# Meeting an Exposed Strand Edge and Its Helix

How does a small protein hold on to the open edge of a sheet? The strand's backbone offers hydrogen-bonding groups that want partners, while a neighbouring helix shows a mixed face: greasy leucines and alanines, with a histidine among them. A binder has to satisfy both, and the charged residues nearby as well.

The target is an N-acetyltransferase from Streptococcus parasuis, one of a family of enzymes that move acetyl groups onto other molecules. Everything below, shapes and outcomes alike, is computed; nothing has been measured.

Target sequence: MKDLNLVAEADGQLVGHILYVASEITADGIRLPSLTFGPFSISPEHRGRGCGQALLEHSMALAENSGAVLVAITGFPDYYSRFGFVKGKEVGIRYQEDPEADYFLVKLFRPEALDDRDWWFTDPPGYEVNEAELQVFDQTFSAKEKLVLPGQLGE

Starting binder, 66 residues: QSAIDQYLKNLKDGTKISEKQEGDIKITVYEFKDGTIRRVRQKKDRMIIEIIKDGFKLTIYVTIIN

The predicted pose of the binder on its target:
Amino acid sequence: MKDLNLVAEADGQLVGHILYVASEITADGIRLPSLTFGPFSISPEHRGRGCGQALLEHSMALAENSGAVLVAITGFPDYYSRFGFVKGKEVGIRYQEDPEADYFLVKLFRPEALDDRDWWFTDPPGYEVNEAELQVFDQTFSAKEKLVLPGQLGE
Amino acid sequence: QSAIDQYLKNLKDGTKISEKQEGDIKITVYEFKDGTIRRVRQKKDRMIIEIIKDGFKLTIYVTIIN
């Protein structure tokens, strides 16, 4: 499984970034490939409110063609539901760190691969956003928009 | 499967109006009903997607990391 890095630019300015990292779901010793994204940010000074939607939609199309069976994230259900994310627990996939989390969301690319098993997702090993890296990224974008960034939920 | 591919392909149904190969770079241009133009330049594990509407351009740089 390969990582996907996407950077969006408008008028010579960086307006957004999303990074997908290889992950997996497991059930009964069976592993299926998935993707998760942690940092997803949109500059508050971008011109159109559609830039975030365009970045997310194009990145999801690429993620679906990667061989992953789903994308798993932590985030606000109300925001991500319009992109086809649902609560993982409602489709038989539970977050290991918080199995009843309403903020654990998945978008299924291959629902037939799940086979009605009880699946588990764990954050990829060794994958934590370094705080110094996060501050450099935040300095590229206005601080006003970082409070809504999904990466702040996926510690 | 084909319905899911169609859904994702239909980020507003586009008509391919140009396709070129310039060396190892493939360049494809799509036109959408709302006047949006999408230009895709692809080489190996890198892609540049330009989305142009009403004089505004959004450029997305994609890297696939091995």

The binder's last strand, strand 5, lies along the target's edge. Its T59, Y61, T63 and I65 make backbone hydrogen bonds with the target's E9, V7, N5 and D3. Between them, I60 and V62 pack on the target's L6 and reach its helix at L55, H58 and L62. The best design so far is the incumbent, and a replacement is kept only when its step is predicted to improve on it.

## Along the binder's last strand

I'd welcome your opinion on whether L8A/I65L, one replacement in helix 1 and one near the end of strand 5, pushes affinity up or down.

Result: neither direction, by prediction, so the incumbent stays. Position 8 has no steady target contact before or after. L65 keeps the backbone bond with the target's D3 and adds packing on N5. Isoleucine and leucine are similar in size and greasiness, which probably explains the small effect.

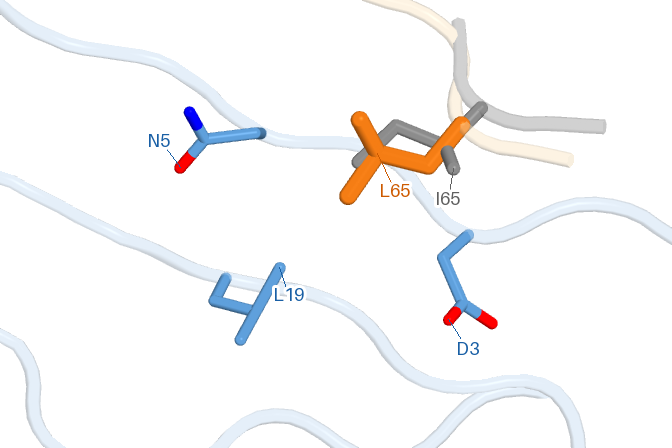
Close-up of I65L, with the old side chain gray, the new one orange and the target's D3, N5 and L19 blue. These views use one predicted model apiece and draw its polar contacts as dashes; only those that persist from model to model count as bonds in the text.

Does Q1Y/I64T, at the binder's first residue and on strand 5, impair binding?

Result: yes, binding is predicted to be impaired, and the incumbent stays. Residue 1 touches nothing steadily in either form. I64 packs on the target's K2 and L4; T64 keeps only K2. Threonine is smaller and more polar, so it may suit this greasy contact less well.

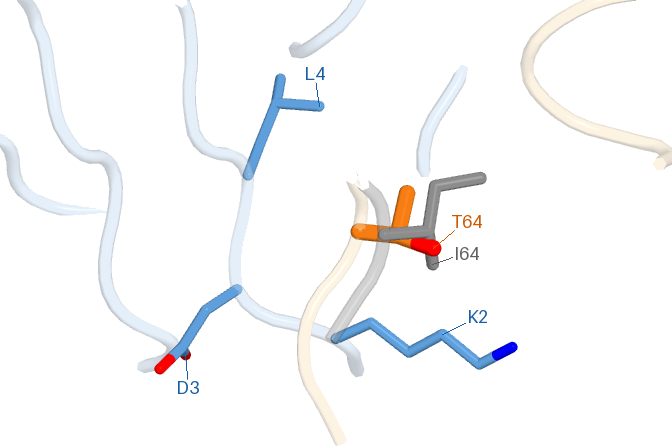
Close-up of I64T beside the target's K2, D3 and L4, with the old binder laid onto the new pose.

Might the I49Y/V62M variant, changed on strands 4 and 5, be expected to bind more poorly?

Result: yes, far more poorly by prediction; the incumbent stays. The model no longer settles on a reliable arrangement, so there are no new contacts to read. Before the change, I49 has no steady target contact, while V62 packs on the target's L6 and L62. Both newcomers are larger, and crowding is a possible cause, but the pair can't be separated.

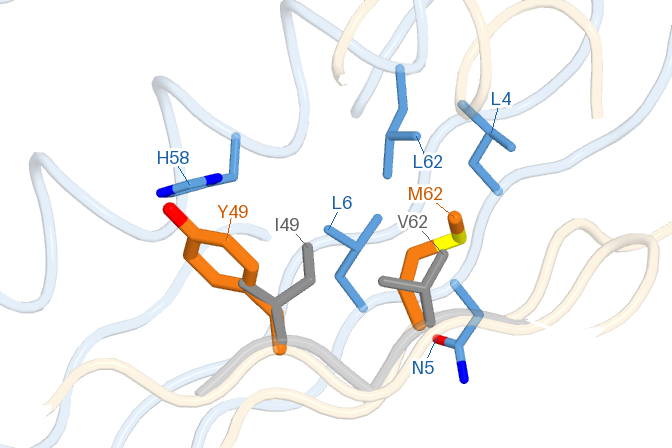
Close-up of I49Y and V62M near the target's L4, N5, L6, H58 and L62, with the variant laid onto the earlier design's pose.

What of L58R, alone on strand 5: does it push affinity up or down?

Result: down, and by a large predicted margin, so L58 remains. In the incumbent, L58 packs on the target's C51. With arginine, no trustworthy placement emerges. A long, charged side chain is probably a poor substitute for a greasy one here, and since this replacement stands alone, the loss is its own.

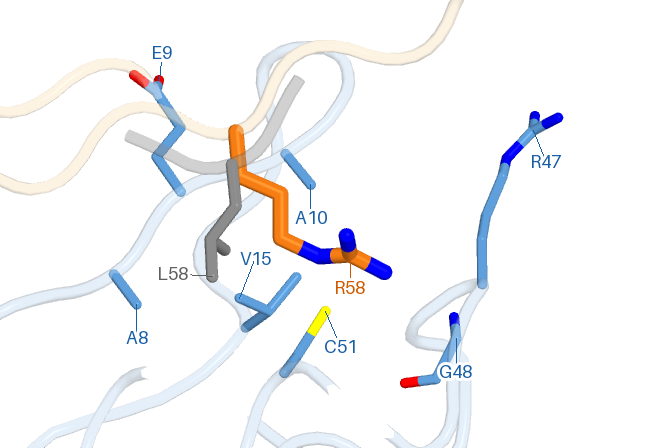
Close-up of L58R near the target's A8, E9, A10, V15, R47, G48 and C51, with the variant laid onto the earlier design's pose.

Does L58H/Y61T, two replacements on the same strand, impair binding?

Result: yes, severely, according to the prediction; neither is kept. H58 on the binder finds company, with a hydrogen bond to the target's H46 and packing on H46, R49 and C51. But Y61 had a backbone bond with V7, plus a hydrogen bond to E9 and packing on it. T61 has only a backbone bond, now with E9, and the whole pose differs. Threonine is probably too small to replace tyrosine's reach, though the blame may be shared.

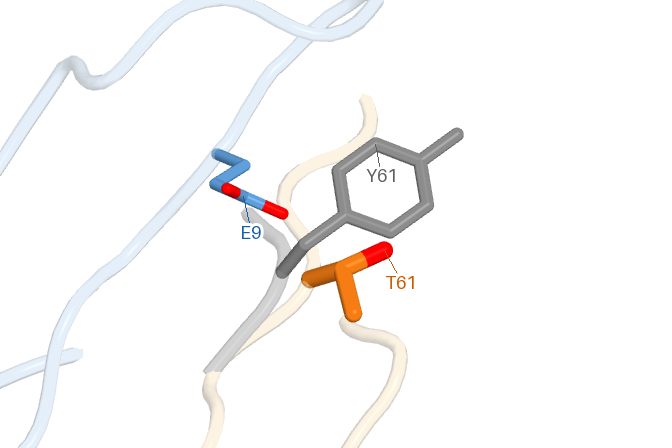
Close-up of Y61T with the target's E9, the old binder laid onto the new pose.

Might F56K/I64L, at the two ends of strand 5, be expected to bind more poorly?

Result: no; binding should be similar, and the incumbent stays. F56 packs on the target's A10 and C51, while K56 touches nothing steadily. L64 keeps K2 but loses L4, just as T64 did. So losing L4 can't by itself account for the earlier decline; leucine's greasiness may be what makes it easier to accept than threonine.

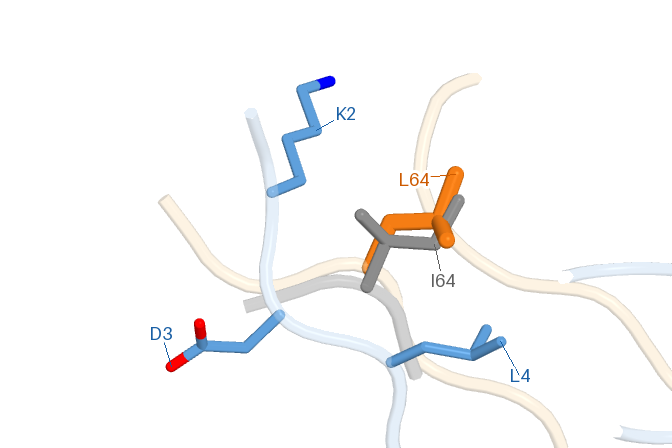
Close-up of I64L beside the target's K2, D3 and L4, with the old binder laid onto the new pose.

## The first helix and the target's histidine

Turn to helix 1. Does A3I push affinity up or down?

Result: up, by prediction, and A3I is carried forward. A3 makes no steady contact; I3 packs on the target's K2, L62 and S66. A larger greasy side chain probably fills space that alanine leaves empty, particularly beside L62.

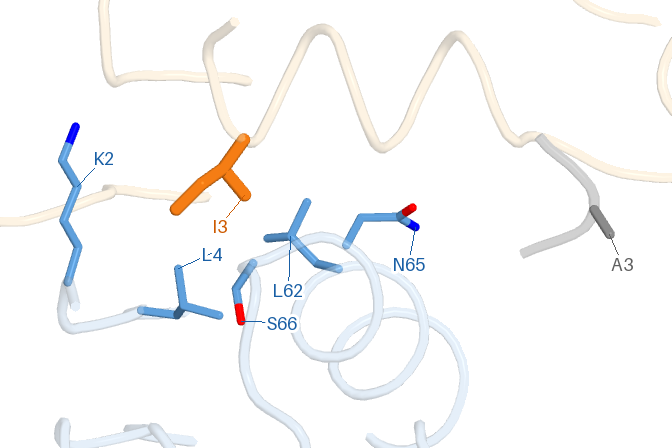
Close-up of A3I with the target's K2, L4, L62, N65 and S66, the old binder laid onto the new pose.

Does Q6G/R38Y, on helix 1 and strand 3, impair binding?

Result: no, it is predicted to improve binding, and both replacements join the incumbent. Q6 packs on the target's N65, and G6 scarcely meets it. R38 packs on H58; Y38 still does, and adds a hydrogen bond. The binder's Y7 gains a hydrogen bond to H58 too. Tyrosine, aromatic and polar at once, plausibly suits a histidine, but the two replacements came together and the credit can't be divided.

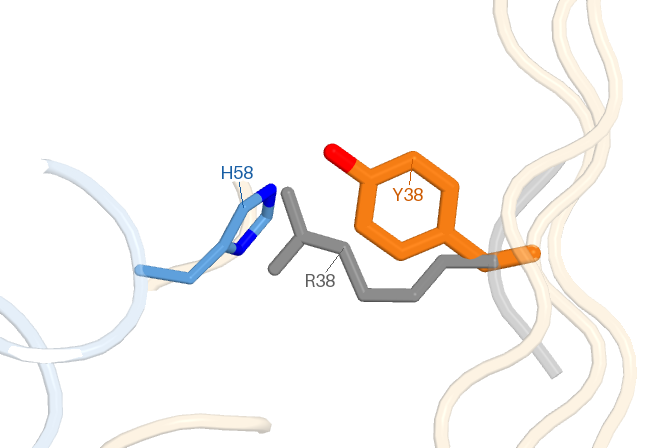
Close-up of R38Y with the target's H58.

Might Y7R/I51F, on helix 1 and strand 4, be expected to bind more poorly?

Result: yes, much more poorly by prediction; the incumbent stays. Y7 bonds to the target's H58 and packs on A61 and L62, whereas R7 has no steady contact. F51 retains little of I51's packing on H58. The pose shifts, and I3 loses L62 and S66. Charged arginine is probably a poor match for A61 and L62, though F51 may contribute.

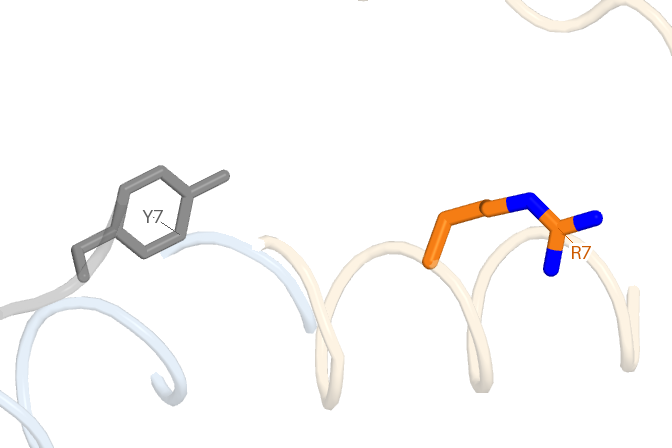
Close-up of Y7R, with the old binder laid onto the new pose and no target residue near enough to draw.

## The strand's centre and its neighbours

Which way does I60Q/I65A, both on strand 5, push affinity?

Result: down, far down in the prediction, and neither is kept. I60 packs on the target's L6, L55 and H58, and I65 pairs with D3. The variant gives no dependable pose. Polar glutamine probably fits poorly among those leucines, but A65 is also smaller than what it replaces, so the cause stays shared.

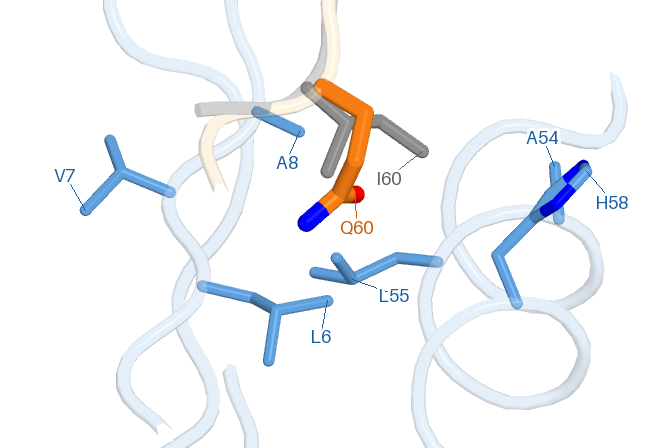
Close-up of I60Q near the target's L6, V7, A8, A54, L55 and H58, with the variant laid onto the earlier design's pose.

Does T63Q, alone on strand 5, impair binding?

Result: no; binding is predicted to stay intact, without enough gain to displace the incumbent. The backbone bond with the target's N5 survives. Q63 also packs on F137, and the binder's Y61 gains contacts with F137 and F141. Why these additions bring no benefit, the contacts don't say.

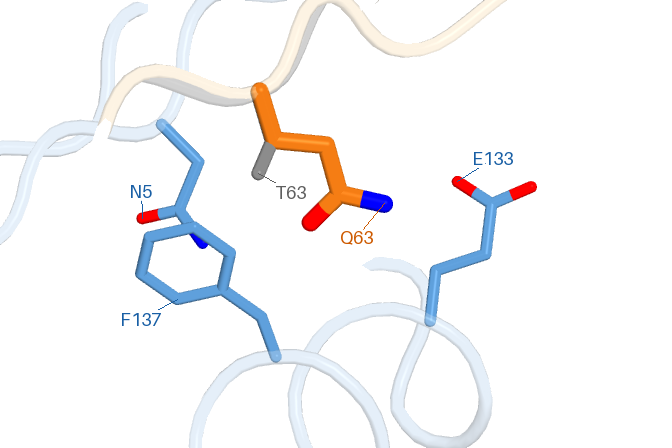
Close-up of T63Q with the target's N5, E133 and F137, the old binder laid onto the new pose.

Might G6F/Y61R, on helix 1 and strand 5, be expected to bind more poorly?

Result: yes, far more poorly by prediction; the incumbent stays. F6 packs on the target's N65, and R61 forms a salt bridge with E9 while keeping its backbone bond with V7. Yet Y61's packing on V7 and E9 disappears and the pose shifts. The new charge pairing apparently doesn't make up for what is lost, though F6 may share the blame.

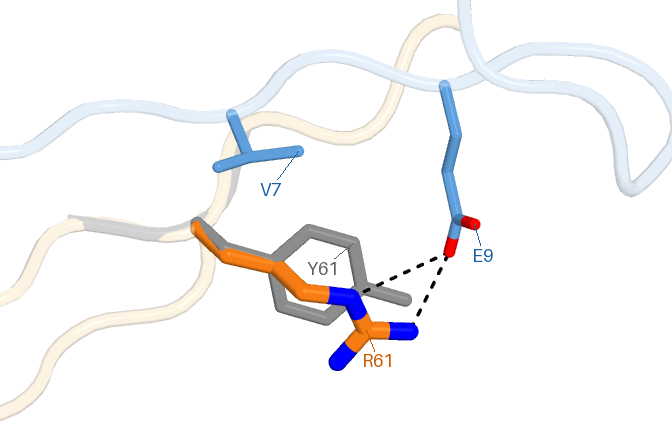
Close-up of Y61R with the target's V7 and E9.

And F56I, by itself at the start of strand 5: up or down?

Result: neither, it seems from the prediction; F56 stays. F56 packs on the target's A10, R49 and C51, and I56 on nothing steadily. Y38's hydrogen bond to H58 and L58's contact with C51 also go, while Y7 gains packing on H58. As with K56, the phenyl ring's contacts look dispensable.

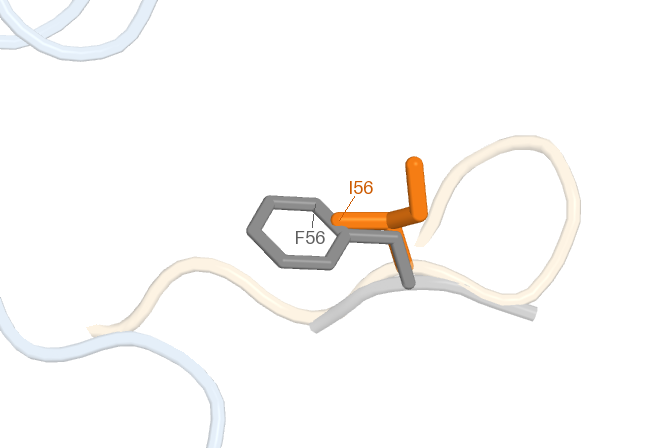
Close-up of F56I, with the old binder laid onto the new pose and no target residue near enough to draw.

Does T59N/Y61L, a pair on strand 5, impair binding?

Result: yes, binding is predicted to be impaired, and the incumbent stays. N59 keeps its backbone bond with the target's E9, and L61 keeps its own with V7. L61 still packs on E9, but the side-chain hydrogen bond there and the packing on V7 are gone, as is L58's contact with C51. Leucine has no hydroxyl to offer E9, a likely part of the loss.

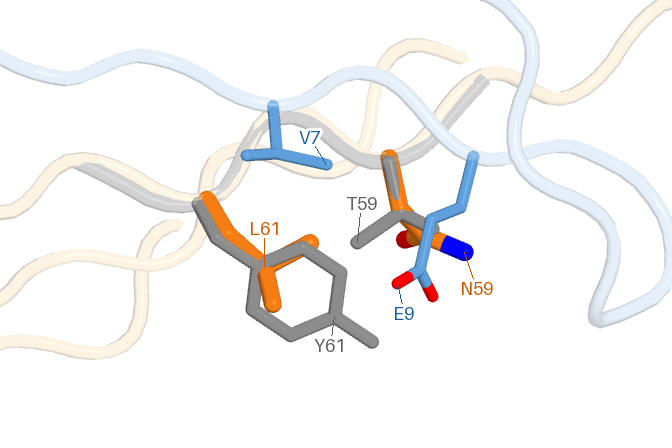
Close-up of T59N and Y61L with the target's V7 and E9.

## Back to the helix, and out to the last residue

Might Y7K, now without a companion, be expected to bind more poorly?

Result: yes, poorer binding is predicted, and Y7 remains. K7 only grazes the target's N65, giving up H58, A61 and L62. The pose shifts: L8 picks up A61 and L62, and K9 forms a salt bridge with E64, but I51 loses H58 and I64 loses L4. Like arginine, lysine lacks the aromatic ring, which probably matters here.

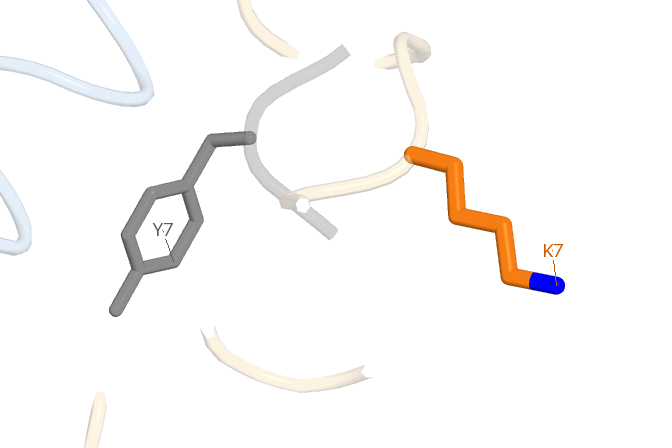
Close-up of Y7K, with the old binder laid onto the new pose and no target residue near enough to draw.

Which way does Y61I/N66F, on strand 5 and at the binder's last residue, push affinity?

Result: down, by prediction, so neither is kept. I61 holds the backbone bond with the target's V7 but loses all its side-chain contacts with V7 and E9. F66 still packs on K2 without N66's hydrogen bond. Isoleucine can't supply tyrosine's hydroxyl, a plausible reason, but the two losses can't be weighed separately.

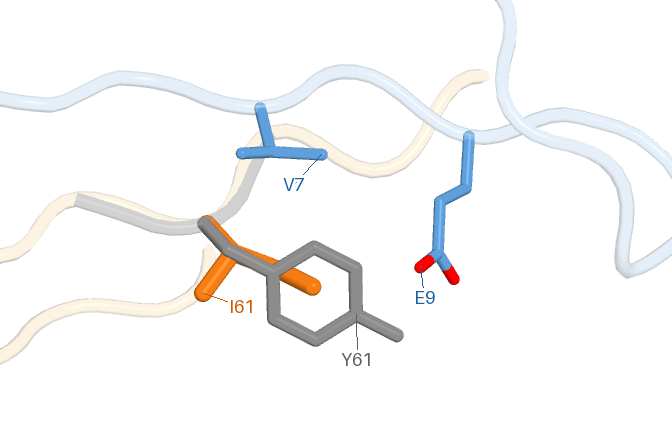
Close-up of Y61I with the target's V7 and E9.

The incumbent at the close is the start plus A3I, Q6G and R38Y, and it is predicted to bind far better than the start.

Final design: QSIIDGYLKNLKDGTKISEKQEGDIKITVYEFKDGTIYRVRQKKDRMIIEIIKDGFKLTIYVTIIN

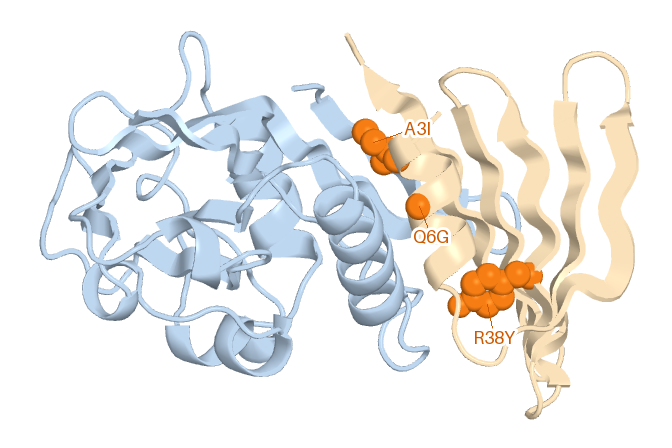
The whole final complex, with the target pale blue, the binder pale orange and the side chains that differ from the start shown as orange spheres.

## What this target wants from a binder

The predictions favor a strand that pairs with the target's edge from D3 to E9, though pairing alone isn't enough: several weaker variants keep their backbone bonds. At 58 they favor a greasy side chain against C51 and speak clearly against arginine. I60 and V62 face L6 and the helix, and seem best left aliphatic, though each was tested only alongside another replacement. Position 61 favors tyrosine, which serves V7 and E9 together; threonine, arginine, leucine and isoleucine all fare worse, always in company.

On the helix side, isoleucine at 3 is favored for L62, and tyrosine at 7 for H58, A61 and L62; lysine there is predicted to weaken binding. Y38 looks helpful beside H58, but it arrived with G6.

Some positions are forgiving. F56 accepts isoleucine, T63 accepts glutamine, and I65 seems to accept leucine. Position 64 appears to prefer a greasy residue over threonine. The main things to avoid are charge where the target is greasy, and trading away tyrosine's combination of ring and hydroxyl.